Student: The target is a bacterial HTH cro/C1-type domain-containing protein, or possibly one domain of it: MPLEEEDLPSRLARNIRTLRETRGATQAQLSKLAGVPRATWANLESGTSNPTLSVLHRVASALQVSLEELVAKPRASARHYPRDSLTTRVRGAGQLRKLLPDPLPGMEFDRVELPSGVRITGVPHTPGTREYLACESGELVLVASGERFLLKPGDVVVFRGDQKHSYENPGTRTAVGYSVVLLAPPL

The starting design is a 65-residue minibinder: MTTRERFERLRRFLKRYQADLPEGREIVESLEYLARTDSPVVLFLVYIMAEYNVRRLRRLMRAAQ

Folding the sequences together gives this model.
Amino acid sequence: MPLEEEDLPSRLARNIRTLRETRGATQAQLSKLAGVPRATWANLESGTSNPTLSVLHRVASALQVSLEELVAKPRASARHYPRDSLTTRVRGAGQLRKLLPDPLPGMEFDRVELPSGVRITGVPHTPGTREYLACESGELVLVASGERFLLKPGDVVVFRGDQKHSYENPGTRTAVGYSVVLLAPPL
Amino acid sequence: MTTRERFERLRRFLKRYQADLPEGREIVESLEYLARTDSPVVLFLVYIMAEYNVRRLRRLMRAAQ
């Protein structure tokens, strides 16, 4: 006989507790809002009660969710972004795909794809910016303040991002790399 | 320690204190998303981003004392 890991009272208890804690609310606050006794709320969170539909409706309303959400299976705290949902920009004959789909403070993470012989110019950032360029396949050259750095697959170069720079693919194959920009934090 | 082990230590610290870091939940989620990779260079860059945010978090925690 299979173990019933997903029995409904236990799942309900976990979902209610998670929703309450995410909202920073106490059992007392939410039971008052829902119009149910605090003991009723506590018993729901213990996983030992079999509530009426009326009680479930009041709990869902207080938590501002649907009944379906109250009984839903747990979901991972993660978001999946398919490749086609990520912003890709053409820059000259090269492509840059943003790997951070939402803005994050002071950080950029891009996939760089350069066909053979392509050069693209970087834009200097504010003082204190650090940049990392990693080569995944093919070959990349960083030119920073006139100095050239050849990257083979697996190589990483770190440089100050507030200087004039460009990226080149001198090879005969498409080059793929990754760029991380870390801006100086505000003063 | 491997890069993945180093990253996991930083990730656990960031997740534990994510409320004390501006947009900390989103940062941790993005790092976890990017760390799902077989590429050693991508993983190294994700580790560097985690280290950057641990430094930010420690700075903020000291300023709050």

How does it sit on the target?

Tutor: Its third helix lays Val41, Val42, Phe44, Leu45, Val46, Ile48 and Met49 across a largely hydrophobic face of the target's strands, including Phe109, Tyr132, Tyr178 and Val180. From helix 2, Ile27 and Leu34 reach the target loop carrying Leu99 and Leu104. The structures and binding effects we discuss all come from computation, not measurement.

Student: What does Ser39His do, in the binder loop before helix 3?

Tutor: Computed binding goes down sharply. Serine hydrogen-bonds to the target's Glu136, and the histidine variant has no reliable pose. The bulky ring probably cannot reproduce the small hydroxyl's bond.

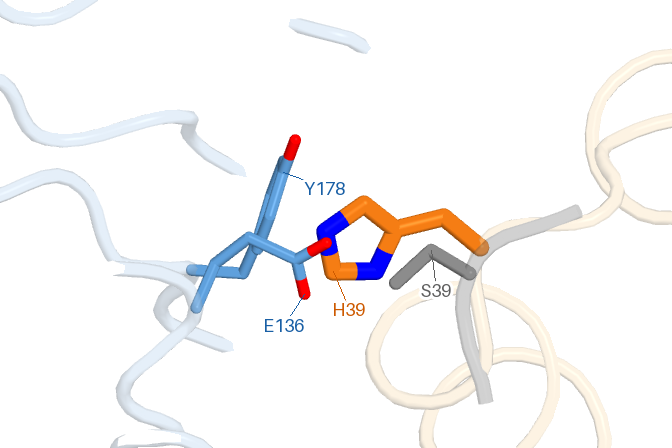
Ser39His near target Glu136 and Tyr178, with the old side chain gray, the new one orange and target residues blue. Each close-up shows one of several predicted models, with close polar atoms joined by dashes; the text follows the consensus of the predictions, so the two can differ.

Student: And Glu32Lys, in helix 2?

Tutor: It is predicted to bind far more weakly. Glu32 only grazes the target's Ser77, and the variant cannot be placed with confidence. Reversing the charge may matter, but that faint contact does not explain the loss.

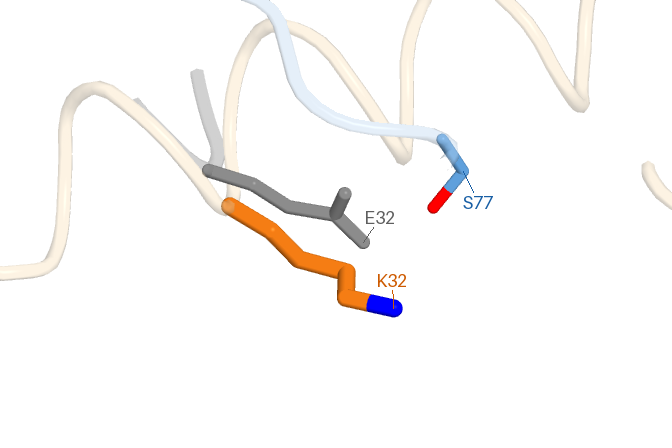
Glu32Lys beside target Ser77.

Student: What about Ser30Ala, in the same helix?

Tutor: Predicted binding is greatly improved, and this becomes the working design. Both residues just brush the target's Leu100 and Leu104, so no new contact accounts for it. Alanine favors a helix and may suit those greasy neighbors better than a hydroxyl does.

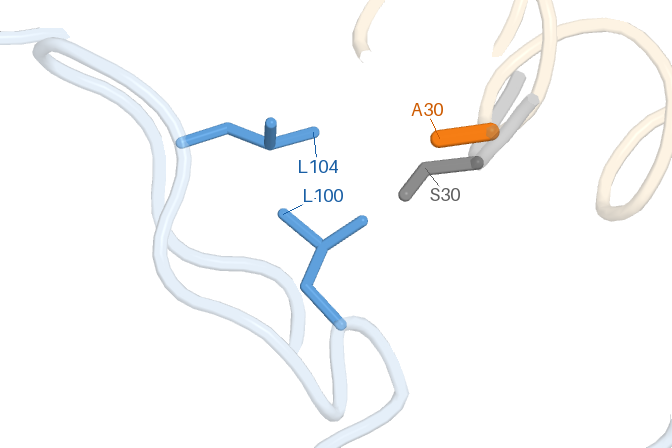
Ser30Ala with target Leu100 and Leu104.

Student: How does Arg59Ala fare, in helix 3?

Tutor: It is superior by the score and joins Ala30 in the working design. Neither side chain keeps a contact with the target, so the benefit may be indirect, through helix stability or reduced positive charge.

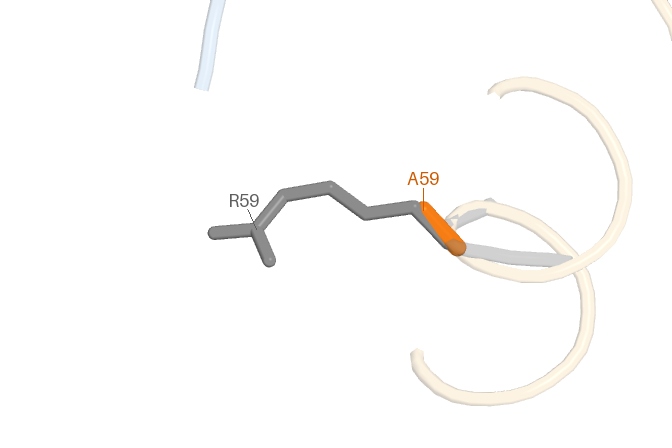
Arg59Ala, with no target residue near enough to draw.

Student: And Tyr52His, also in helix 3?

Tutor: Predicted binding is greatly reduced. Tyrosine hydrogen-bonds to the target's backbone at Gly106 and Leu183 while resting against Gly106, Met107, Leu182 and Pro185. With histidine the pose is uncertain. The shorter, more polar ring presumably cannot supply both the reach and the packing.

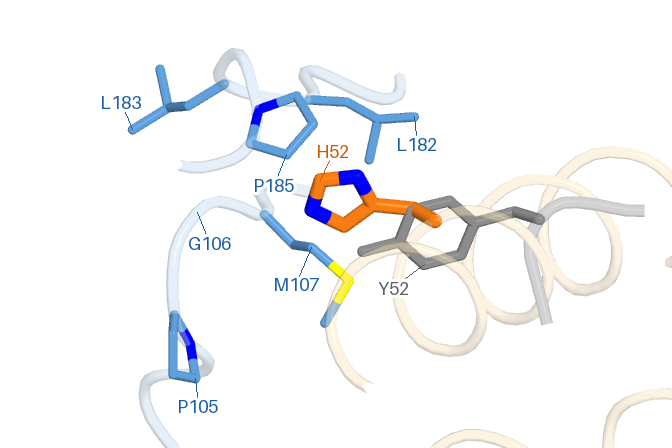
Tyr52His among target Gly106, Met107, Leu182, Leu183 and Pro185.

Student: What happens with Glu23Gly, in the loop before helix 2?

Tutor: Computed binding drops steeply. Glu23 lies against the target's Pro105, and no dependable pose emerges with glycine. Removing the side chain would forfeit that packing and could loosen the loop.

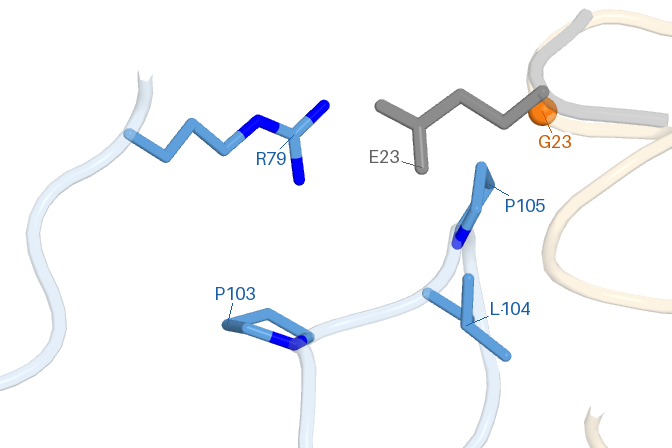
Glu23Gly near target Pro103, Leu104 and Pro105.

Student: What about Asn53Trp, in helix 3?

Tutor: That variant is far inferior by the score. Asparagine packs against the target's Met107, and tryptophan reaches Pro105 as well. However, binder Tyr52 loses its packing with target Gly106, and binder Arg56 with target Pro185. The large ring seems to gain its contact at its neighbors' expense.

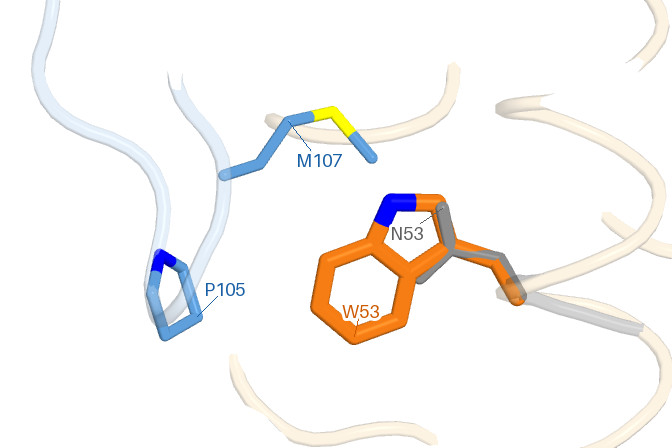
Asn53Trp with target Pro105 and Met107.

Student: Suppose Val41Pro, Tyr52Glu and Ala64Gly come together, all in helix 3.

Tutor: The variant is predicted to bind much more weakly, and it has no trustworthy pose. Val41 normally nestles against the target's Ala134, Glu136, Gly154 and Tyr178, Tyr52 supplies its backbone bonds and packing, and Ala64 has no lasting contact. Proline and glycine can destabilize a helix, and glutamate replaces an aromatic ring with a charge, but no single swap can be blamed.

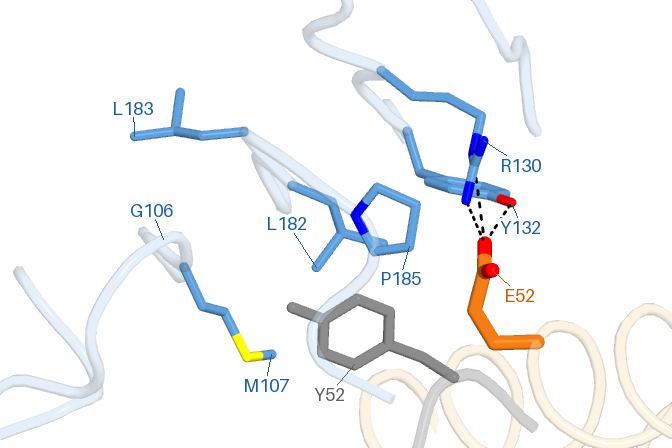
Tyr52Glu, one of the three swaps, near target Met107, Arg130, Tyr132 and Leu182.

Student: How about Leu34Met, in helix 2?

Tutor: Computed binding goes down a long way. Leucine fits against the target's Leu99 and Phe109, while methionine leaves the binder's placement in doubt. Both are hydrophobic, which suggests that leucine's branched shape matters.

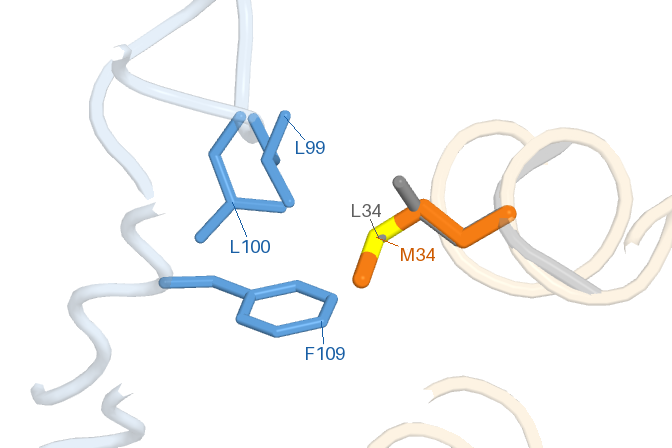
Leu34Met with target Leu99, Leu100 and Phe109.

Student: And Ile27Val, in that helix too?

Tutor: Predicted binding is essentially unchanged, and the working design keeps isoleucine. Ile27 packs against the target's Leu104 and Met107, which valine, one carbon smaller, only skims. A looser fit seems tolerable here.

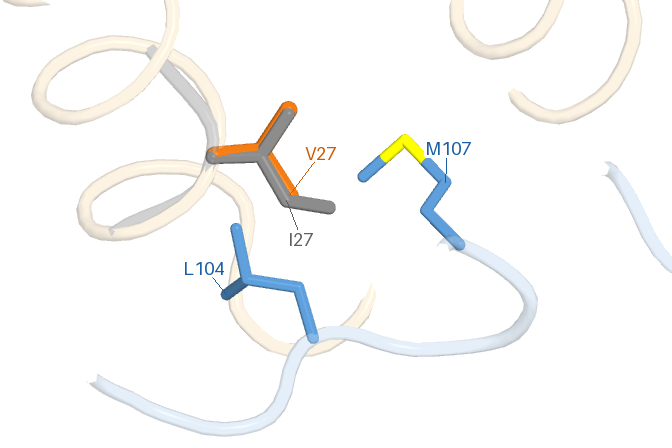
Ile27Val beside target Leu104 and Met107.

Student: What if Ile27Val comes with Leu34Lys and, in helix 1, Ala19Val?

Tutor: The combination is far inferior by the score, with no convincing pose. Ala19 has only a glancing contact with the target's Arg23, and Ile27Val alone makes little difference. Suspicion falls on lysine, which brings a charge where leucine meets the target's Leu99 and Phe109, though this variant does not isolate it.

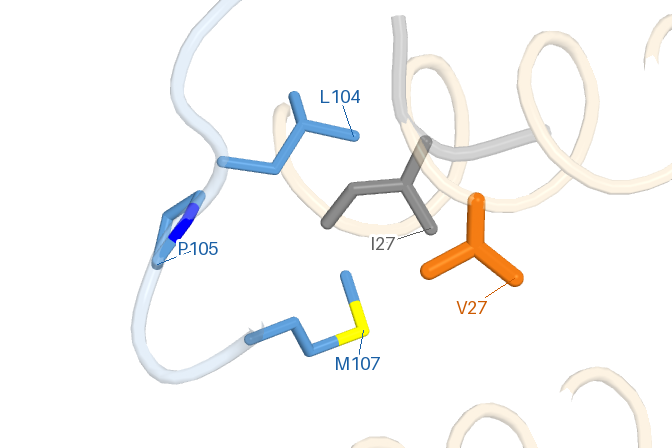
Ile27Val, one of the three swaps, with target Leu104, Pro105 and Met107.

Student: What about Asp20Glu in helix 1, with Tyr52Glu and Ala64Pro?

Tutor: Predicted binding falls heavily. Glu52 still touches the target's Leu182 but lacks tyrosine's hydrogen bonds and other packing. Position 20 gives up a faint contact with target Arg23, and position 64 stays clear of the target. Elsewhere, binder Asn53 loses target Met107, while binder Arg56 trades packing against target Pro185 for backbone hydrogen bonds to Pro105 and Leu183. Losing tyrosine is a plausible cause, although the other swaps may contribute.

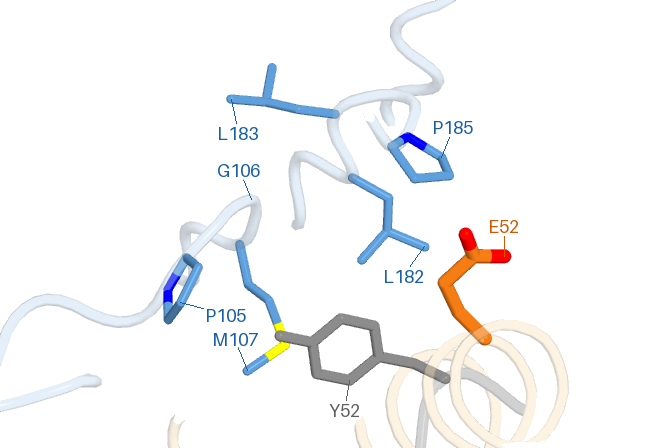
Tyr52Glu from this combination, among target Pro105, Gly106, Met107, Leu182, Leu183 and Pro185.

Student: And Phe13Glu, Glu26Gln and Arg55Glu, one in each helix?

Tutor: This variant is predicted to bind more tightly, and all three swaps enter the working design. Positions 13 and 55 have no persistent target contact before or after, and position 26 still just brushes the target's Leu104, so contacts do not explain the gain. In the starting design, binder Arg55 lies near target Arg130, so a negative charge might suit that neighborhood, but the credit belongs to the set.

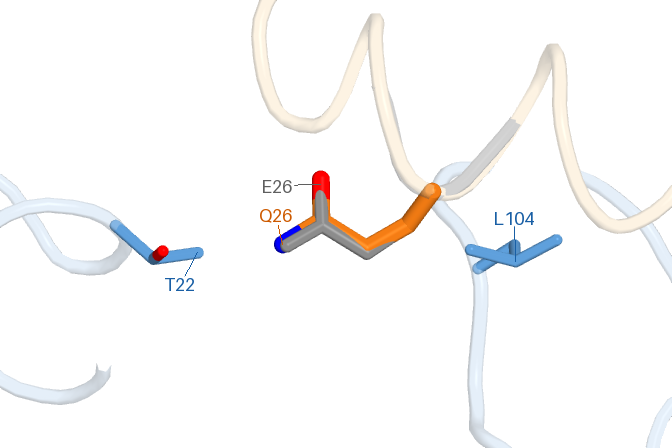
Glu26Gln, one of the three swaps, with target Thr22 and Leu104.

Student: What does Glu23Asp do, back in the loop?

Tutor: Computed binding goes down markedly. Aspartate still rests on the target's Pro105, but the binder's pose shifts. The charge is the same, so together with the glycine variant this suggests that glutamate's length matters.

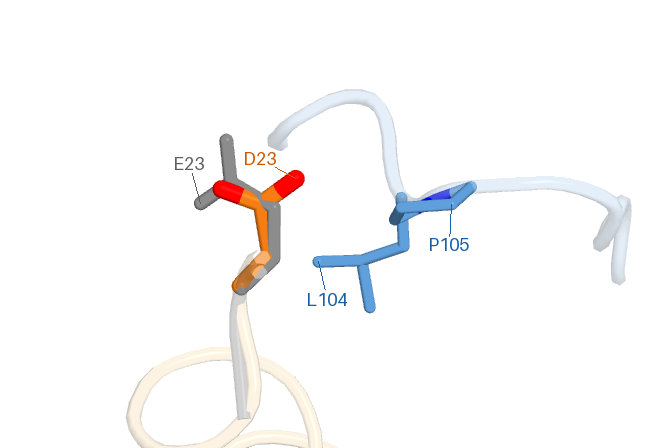
Glu23Asp beside target Leu104 and Pro105.

Student: And Leu34Asp, in helix 2?

Tutor: It is predicted to bind far more weakly. In the working design leucine leans on the target's Phe109, and with aspartate no reliable pose appears. A short, charged side chain is probably a poor partner for that ring and, like methionine and lysine, fails to supply leucine's branched hydrocarbon surface.

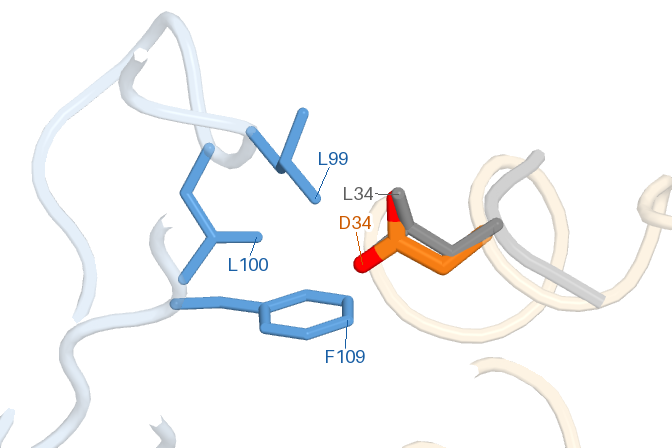
Leu34Asp near target Leu99, Leu100 and Phe109.

Student: Which design comes out best overall?

Tutor: The one carrying Phe13Glu, Glu26Gln, Ser30Ala, Arg55Glu and Arg59Ala. It is far superior to the start by the score, and its interface is predicted with confidence. Its sequence is: MTTRERFERLRRELKRYQADLPEGRQIVEALEYLARTDSPVVLFLVYIMAEYNVERLRALMRAAQ

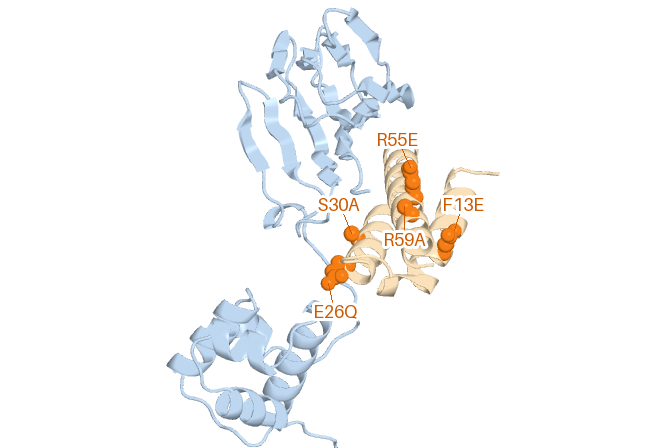
The whole final complex, with the target pale blue, the binder pale orange and side chains that differ from the start as orange spheres.

Student: So what does this target want from a binder?

Tutor: The predictions favor a hydrophobic helix across the target's strands. Binder Leu45 and Met49 meet target Phe109 and Val180, flanked by binder Val41, Val42, Phe44 and Ile48, though their role is read from contacts and none is swapped alone.

Around that core, the binder does best with tyrosine at 52 for packing and backbone hydrogen bonds, branched leucine at 34, a small hydrogen-bonding serine at 39, and glutamate's full length at 23. Position 27 accepts isoleucine or valine, and 53 prefers compact asparagine to tryptophan.

The computed gains come at the rim or away from the interface: alanine at 30 and 59, and the combined swaps at 13, 26 and 55. The predictions argue against extra bulk at 39 or 53, shorter side chains at 23 or 52, methionine or a charge at 34, and lysine at 32.